# Reshaping a minibinder for a phage head-to-tail stopper

The target was the head-to-tail stopper of an unclassified member of the Caudoviricetes, the tailed phages. Its binding site combined an N-terminal helix, the face of a neighboring sheet and the loops around it.

Target sequence: MSEYTSAIDLAARLIIKKGREAIFQHFVPGTKPDPDKPWETTPRPPVEQTLKMVFLDYEQKDIDGSKIKSGDKQVLMFAKGVLNDPVANADKIKELPKHGGATWAIVKSEPLKPGDETVMYTLQVRR

Starting minibinder, 69 residues: HESEEERERKEREIRVAAAMAERLFDMARLSGRRDIRQLGKEVLELARAASPDEYERFYGEQARRLLAQ

Folding the sequences together gives this model.
């Protein structure tokens, strides 16, 4: 079977070729280890995945200061291998140290789901 | 002699490729990145080359409008 028989597989390869590695951090609720103190939560570390992502700027004409703010970026992330859907206003993208190590909050996540499966995510990120 | 399963698979692949190209074109418009638009064109061309009759039948008119933008 040719590895180029599916448009999904080919598009994934093109995204991987143009992208760079970055860390998707998925945050989960903390635990409550003491039943006598149900208001206390112990934070859990995020589930991290290193994935290929394409970072794109917004054009100035589209920056309106409310929905899209100066410094925001678009992130294209291929869905294959993603363990958890990105959650807006909770999850983060962290650049590898060789790319500056910046941490970006995911402010919007748009999955592309033309059938039963998500093919990729378009993220709006802000720091 | 194309099985119904094979025809449905081709339709799904065209639908996925078209959806990906539309998303890439939108991202290209928002970023001003012509190389991202070119990637969307390449995704469409691969879908067309793989299943040209199905591509024209299910997506041809929409693809022409999208490529004209």
């Amino acid at each position: 079977m040719s590895e180029y028989t599916s448009a999904i597989d080919l598009a994934a390869r093109l995204i991987i070729k143009k992208g760079r590695e970055a860390i998707f951090q998925h945050f989960v609720p903390g635990t409550k280890p003491d039943p006598d103190k149900p208001w206390e939560t112990t934070p859990r570390p995020p589930v991290e995945q290193t994935l290929k992502m394409v970072f794109l700027d917004y054009e100035q004409k589209d920056i309106d200061g409310s929905k899209i703010k100066s410094g925001d970026k678009q992130v294209l992330m291929f869905a294959k291998g993603v363990l958890n859907d990105p959650v807006a206003n909770a999850d983060k993208i962290k650049e590898l140290p060789k790319h500056g190590g910046a941490t970006w909050a995911i402010v919007k996540s748009e999955p592309l789901k033309p059938g039963d499966e998500t093919v990729m995510y378009t993220l709006q990120v802000r720091r | 002699h194309e099985s119904e399963e094979e025809r449905e698979r081709k339709e799904r692949e065209i639908r996925v490729a078209a959806a990906m190209a539309e998303r890439l074109f939108d991202m290209a418009r928002l970023s001003g990145r012509r190389d991202i638009r070119q990637l969307g064109k390449e995704v469409l061309e691969l879908a067309r080359a793989a299943s040209p009759d199905e591509y024209e039948r299910f997506y041809g008119e929409q693809a022409r409008r999208l490529l004209a933008q």

All structures and outcomes here came from a prediction model, not from measurement, and real binding may differ.

At the start, the binder's first helix ran from target Ile8 and Pro114, across the sheet at Leu112, Met120 and Leu76, to target Tyr58 and Glu59. Its second helix lay against target Leu10, Leu14 and Lys18. Each mutant of the binder was made from, and compared with, the best design so far, called the parent sequence.

## 1. Alanine 17 to leucine and aspartate 26 to glutamate

Predicted binding was stronger with these first-helix replacements. Binder Ala17 had made no lasting contact, whereas the longer leucine reached target Ala7. Position 26 stayed unengaged with either acid. Elsewhere, binder Arg12, Met20 and Arg23 gained packing against target Tyr4, Leu10 and Glu110, respectively, while hydrogen bonds to target Pro114 and Glu59 disappeared. The added nonpolar contact at position 17 was a plausible cause, although neither replacement was tested alone. Both were carried forward.

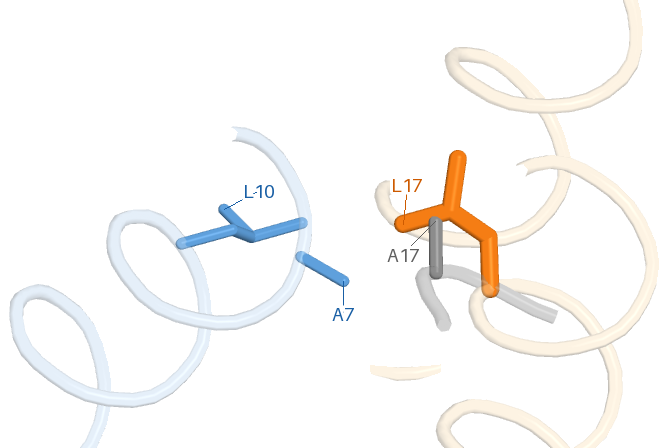
Alanine 17 to leucine, with the old side chain in gray, the new one in orange, and target Ala7 and Leu10 in blue. Each close-up shows one of several predicted models, with close polar atoms joined by dashes; the discussion ignores those that don't recur across predictions.

## 2. Arginine 29 to leucine

The calculation disfavored this replacement. Late in the first helix, binder Arg29 had sat near the like charge of target Lys61 but also formed a salt bridge with target Asp62. Leucine only grazed this polar patch, so losing the bridge probably cost more than relieving the repulsion gained.

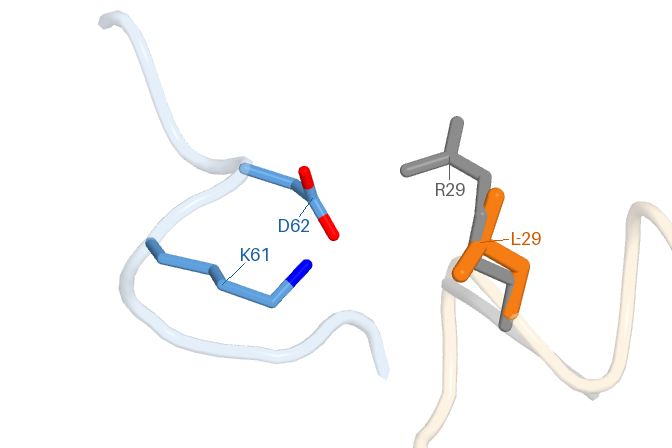
Arginine 29 to leucine, beside target Lys61 and Asp62.

## 3. Leucine 39 to phenylalanine

Predicted affinity was essentially unchanged, and the parent sequence was kept. In the second helix, binder Leu39 had rested on target Leu14 and Lys18, and the ring retained only Leu14. Binder Leu24 picked up that same target leucine, but binder Ile36 and Val43 lost target Leu56 and Leu10. The gains and losses may have canceled.

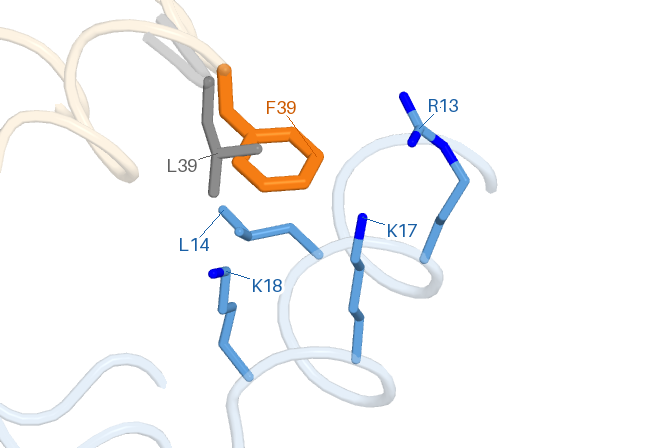
Leucine 39 to phenylalanine, with target Arg13, Leu14, Lys17 and Lys18.

## 4. Arginine 12 to lysine and arginine 33 to lysine

Predicted affinity decreased, even though both charges were preserved. In the first helix, binder Arg12 had formed a salt bridge with target Glu3 and leaned on target Tyr4, and lysine maintained neither contact. In the binder's loop, Lys33 only brushed target Leu56, where arginine had packed. Arginine's longer reach and flat end group may have mattered at either position.

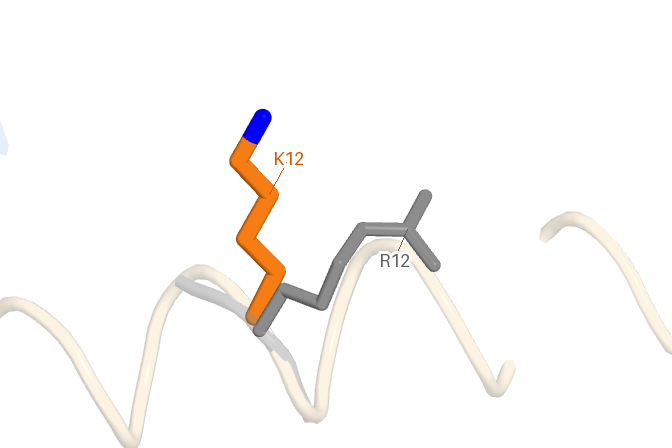
Arginine 12 to lysine, with the old binder laid onto the new pose and no target residue near enough to draw.

## 5. Valine 16 to phenylalanine and alanine 19 to phenylalanine

This mutant was strongly disfavored by the calculation, which could not place it reliably on the target. Binder Val16 had fitted against target Tyr4 and Pro114, while binder Ala19, a helical turn away, lightly touched target Leu112. Two large rings may have crowded this face of the helix, but their separate effects were unknown.

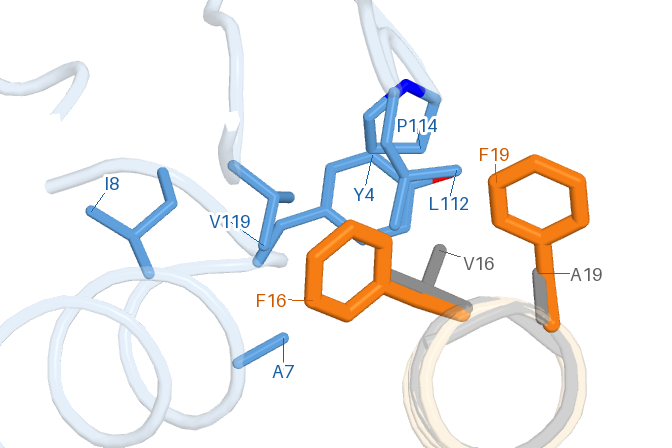
Valine 16 and alanine 19 to phenylalanine, laid onto the earlier pose near target Tyr4, Ile8, Leu112 and Pro114.

## 6. Arginine 12 to phenylalanine and leucine 24 to glycine

The predicted effect was strongly negative, and no dependable binding arrangement emerged. Phenylalanine could not reproduce the salt bridge from binder Arg12 to target Glu3. Binder Leu24 had only skimmed target Leu14 and Leu76, but a glycine there could have destabilized the first helix. Either replacement might have been responsible.

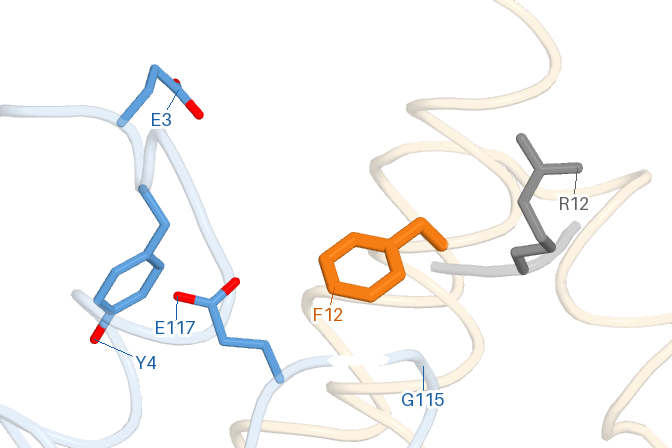
Arginine 12 to phenylalanine, with target Glu3, Tyr4, Gly115 and Glu117.

## 7. Glutamate 13 to arginine and valine 16 to isoleucine

Predicted binding was weaker. Binder position 13 still hydrogen-bonded to target Ser6, and position 16 still met target Tyr4 and Pro114, so their own contacts did not explain the result. Neighboring binder Arg12 lost its packing against target Tyr4, suggesting an indirect effect of the new charge or bulk.

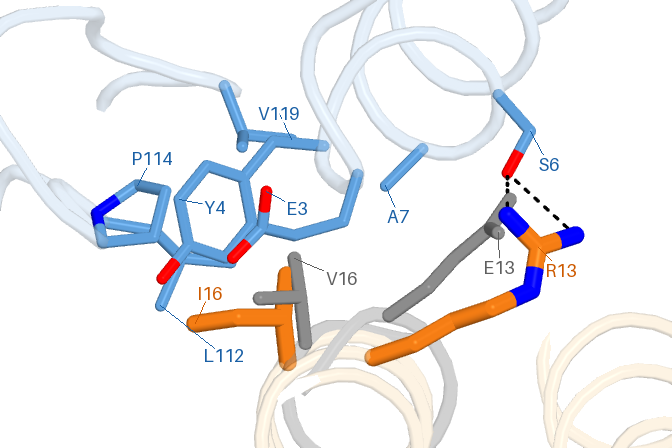
Glutamate 13 to arginine and valine 16 to isoleucine, near target Tyr4, Ser6 and Pro114.

## 8. Arginine 12 to serine

Predicted affinity fell with this single replacement. The short, neutral serine lost both the salt bridge to target Glu3 and the packing against target Tyr4. With nothing else replaced, this was clearer evidence that binder Arg12 helped in this parent sequence, probably through those contacts.

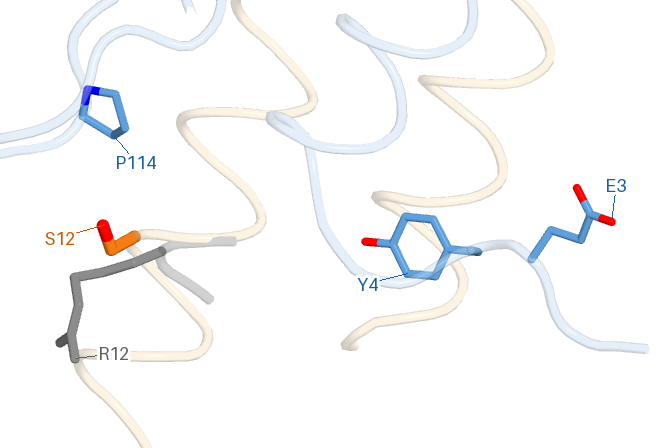
Arginine 12 to serine, with target Glu3, Tyr4 and Pro114.

## 9. Alanine 19 to serine

The predicted effect was about neutral, and alanine was retained. Both residues made only glancing contact with target Leu112. The position apparently tolerated a small hydroxyl group without profiting from it.

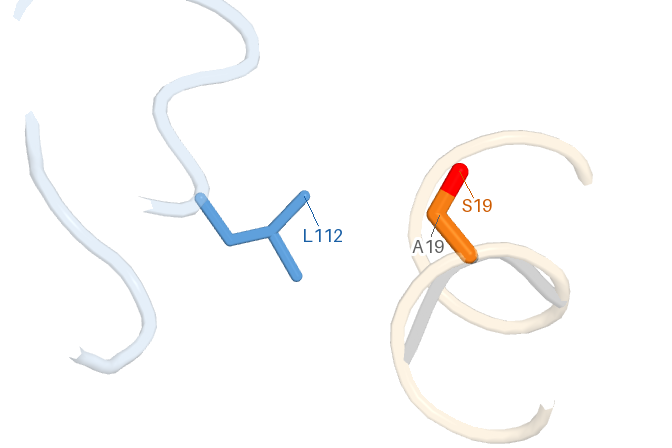
Alanine 19 to serine, next to target Leu112.

## 10. Leucine 39 to valine

Predicted affinity increased. Binder Val39 kept the contacts with target Leu14 and Lys18 and added Ile15. The shorter, branched side chain may have let the second helix settle more snugly against the target's helix.

Distant contacts changed too. Binder Glu13 exchanged its hydrogen bond to target Ser6 for packing against Ala7 and Ile8, and binder Arg15 regained its hydrogen bond to the backbone of target Pro114. Binder Arg12 let go of target Glu3 and Tyr4, so those contacts seemed dispensable in this arrangement. Val39 joined the parent sequence.

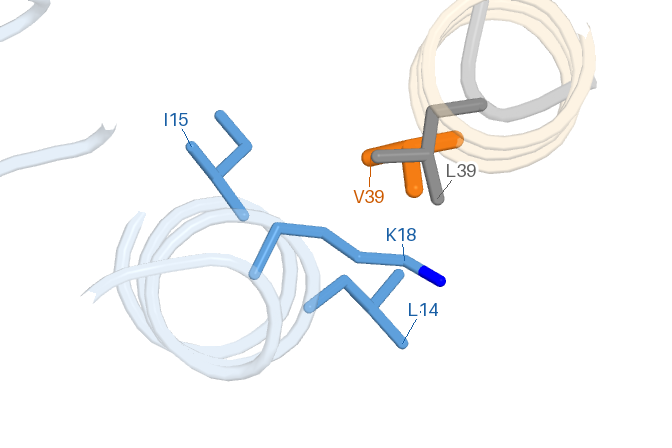
Leucine 39 to valine, with target Leu14, Ile15 and Lys18.

## 11. Glutamate 13 to arginine and arginine 23 to leucine

Predicted binding was much weaker, and the binder's placement became uncertain. Binder Arg23 had stretched over target Leu112 and Met120, hydrogen-bonding to target Thr122 and the Glu110 backbone. A leucine side chain could make no such bonds. The charge reversal at binder position 13, beside target Ala7 and Ile8, may also have contributed.

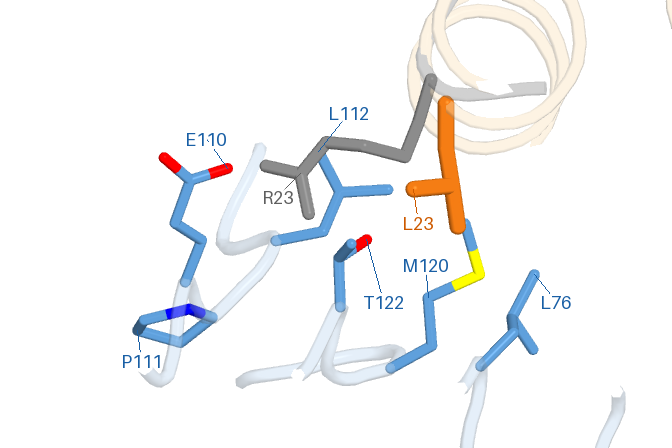
Arginine 23 to leucine, laid onto the earlier pose near target Glu110, Leu112, Met120 and Thr122.

## 12. Leucine 30 to methionine and isoleucine 36 to tyrosine

The calculation strongly disfavored this pair. Near the end of the first helix, binder Met30 kept leucine's packing against target Tyr58 and Asp62 and its backbone bond to Glu59, but lost target Gln74. In the second helix, binder Tyr36 retained target Lys18 and Leu56, adding Val54 and a hydrogen bond to the Ile15 backbone. The contacts did not readily explain so large a drop, though the bulky ring may have fitted with strain.

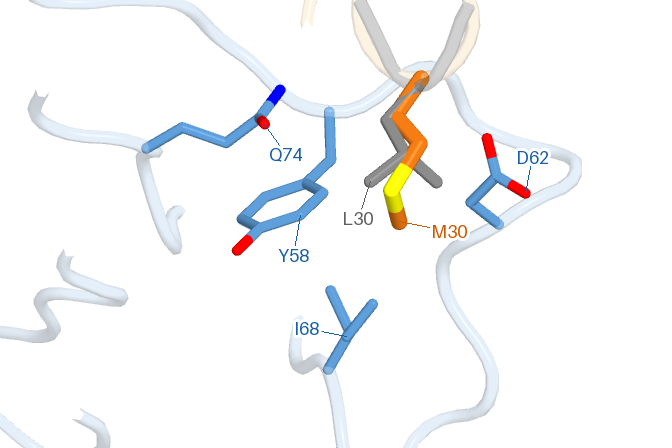
Leucine 30 to methionine, among target Tyr58, Asp62, Ile68 and Gln74.

## 13. Arginine 23 to histidine and serine 31 to tryptophan

Predicted affinity decreased sharply, leaving no trustworthy pose. Histidine was probably too short to reproduce the bonds from binder Arg23 to target Glu110 and Thr122. Binder Ser31 had been just within reach of target Leu56, Asp57, Glu59 and Gln74, where tryptophan might not have had room.

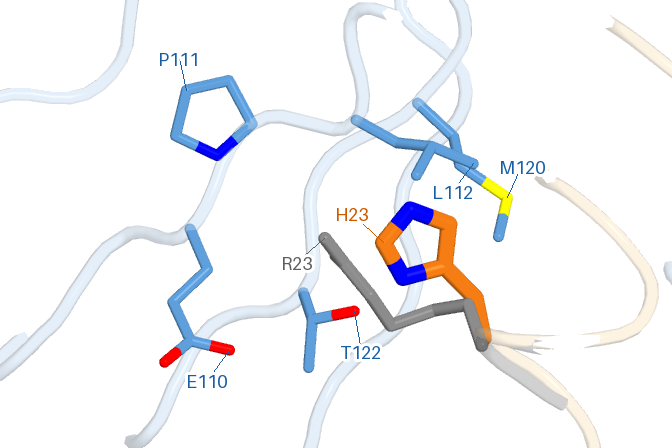
Arginine 23 to histidine, laid onto the earlier pose near target Glu110, Leu112, Met120 and Thr122.

## 14. Valine 16 to tryptophan and isoleucine 36 to tyrosine

These replacements had a large negative predicted effect, and the complex could not be modelled with confidence. Binder Val16 had nestled among target Ile8, Pro114 and Val119, and binder Ile36 against target Lys18 and Leu56. Trading compact side chains for aromatic ones may have overfilled either spot.

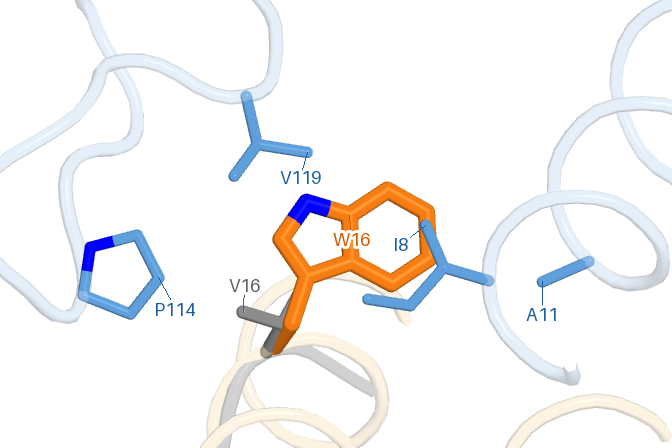
Valine 16 to tryptophan, laid onto the earlier pose near target Ile8, Ala11, Pro114 and Val119.

## 15. Glutamate 13 to arginine and arginine 33 to histidine

Predicted binding was far weaker. Binder Arg13 left target Ala7 and Ile8 to pack against Tyr4 and form a salt bridge with Glu3, while binder His33 preserved the contact with target Leu56. The pose shifted, separating binder Arg15 from target Pro114 and binder Val16 from target Ile8. The new salt bridge may have drawn the helix out of position, although a contribution from the histidine could not be excluded.

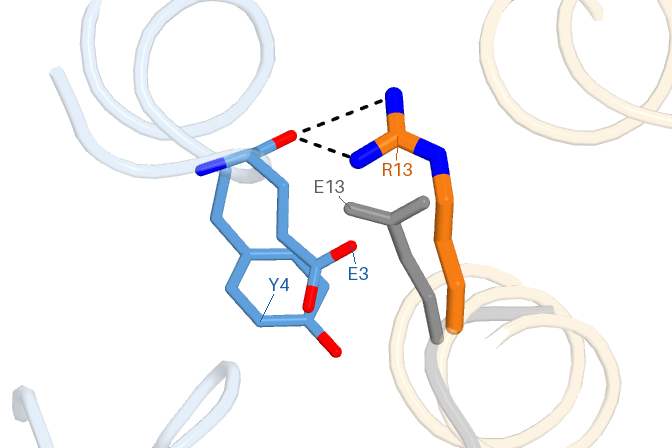
Glutamate 13 to arginine near target Glu3 and Tyr4, with the old binder laid onto the new pose.

## 16. Alanine 50 to valine and glutamate 54 to tyrosine

This mutant was favored by the calculation. Neither original residue had engaged the target consistently. Binder Val50, in the second helix, now just reached target Ala7, while binder Tyr54, in the third, remained out of steady contact. The interface thus offered little explanation, and better packing within the binder was only a possibility. Both replacements entered the parent sequence.

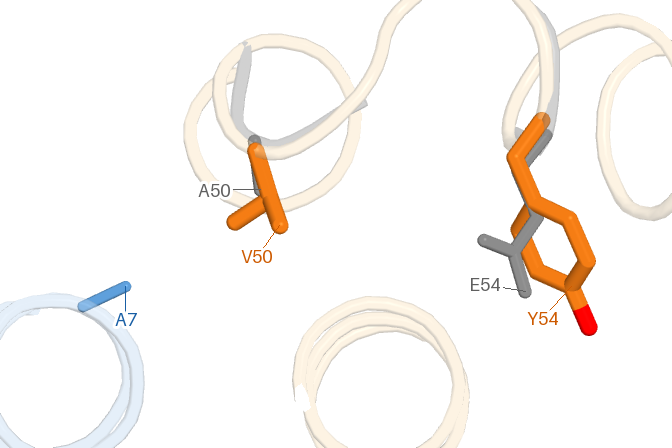
Alanine 50 to valine and glutamate 54 to tyrosine, with target Ala7.

## 17. Arginine 9 to leucine and arginine 23 to methionine

The predicted effect was negative. Early in the first helix, binder Leu9 lost the contact arginine had made with target Tyr4. Binder Met23 still covered target Leu112 and Met120 but gave up the hydrogen bonds to target Thr122 and the backbone of Glu110 and Pro111. Methionine seemed to mimic arginine's nonpolar stem without its polar tip, though either replacement could have caused the decline.

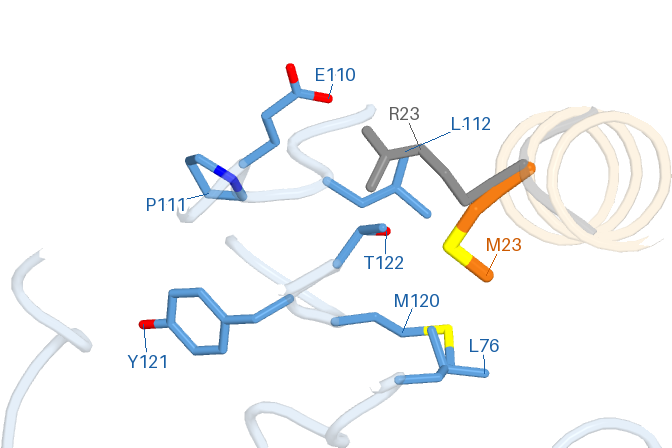
Arginine 23 to methionine, with target Glu110, Pro111, Leu112, Met120 and Thr122.

## 18. Leucine 30 to asparagine and isoleucine 36 to tyrosine

Predicted affinity dropped steeply. Binder Asn30 kept the backbone bond to target Glu59 and hydrogen-bonded to target Gln74, but lost leucine's packing against Tyr58, Asp62 and Gln74. Binder Tyr36 again reached target Val54 and the Ile15 backbone, while binder Val39 lost target Lys18. Reduced nonpolar contact at position 30, crowding at 36, or both may have outweighed the new bonds.

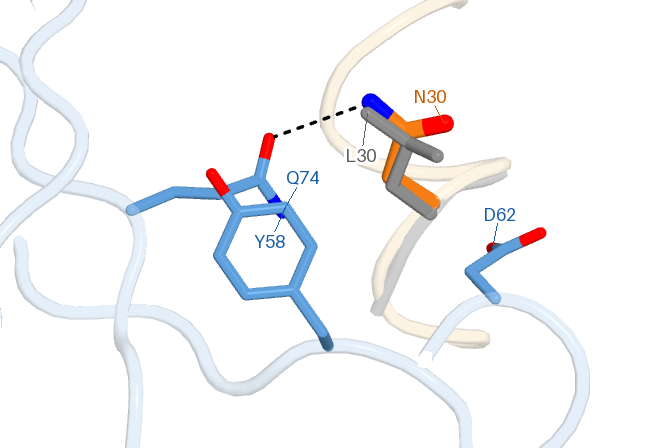
Leucine 30 to asparagine, beside target Tyr58, Asp62 and Gln74.

## The final design

The best design was mutant 16, which carried alanine 17 to leucine, aspartate 26 to glutamate, leucine 39 to valine, alanine 50 to valine and glutamate 54 to tyrosine. Its predicted binding was much stronger than that of the starting design, and its interface was modelled with confidence.

Final sequence: HESEEERERKEREIRVLAAMAERLFEMARLSGRRDIRQVGKEVLELARAVSPDYYERFYGEQARRLLAQ

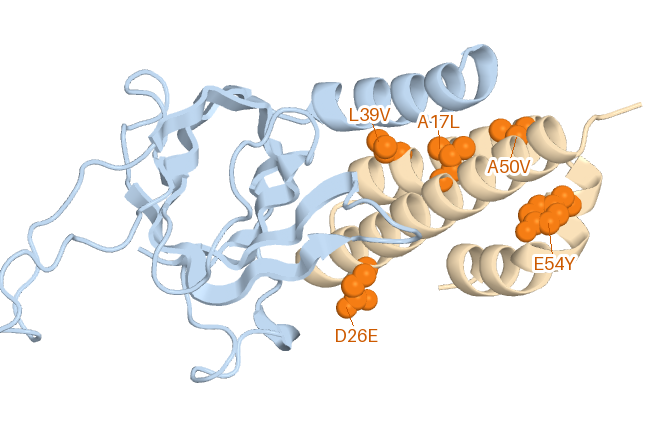
The whole final complex, with the target in pale blue, the binder in pale orange and side chains that differ from the start as orange spheres.

## What the predictions favored against this target

The predictions favored an aliphatic face on the binder's first helix. Binder Val16 and Leu17 covered the target patch around Ala7, Ile8 and Pro114, binder Met20 and Met27 lay on the sheet, and binder Leu30 met target Tyr58. Position 19 accepted a small alanine or serine. On the second helix, compact branched residues suited the surface, with binder Ile36 against target Leu56 and Lys18, and valine preferred to leucine at position 39, where phenylalanine brought no gain.

The favored polar residues were binder Arg23, which combined packing with hydrogen bonds to the target's sheet, and binder Glu13, against the target's N-terminal helix. Arginine also outperformed leucine at position 29, near target Asp62, and serine at position 12 while that position engaged target Glu3 and Tyr4.

The calculation disfavored every mutant that put an aromatic residue at binder position 16 or 36, put arginine at 13, or replaced Arg23 or Leu30. Each of these came with a second replacement, so they were patterns to avoid rather than isolated causes. Extra hydrogen bonds and salt bridges did not rescue predicted binding in mutants that also lost established packing.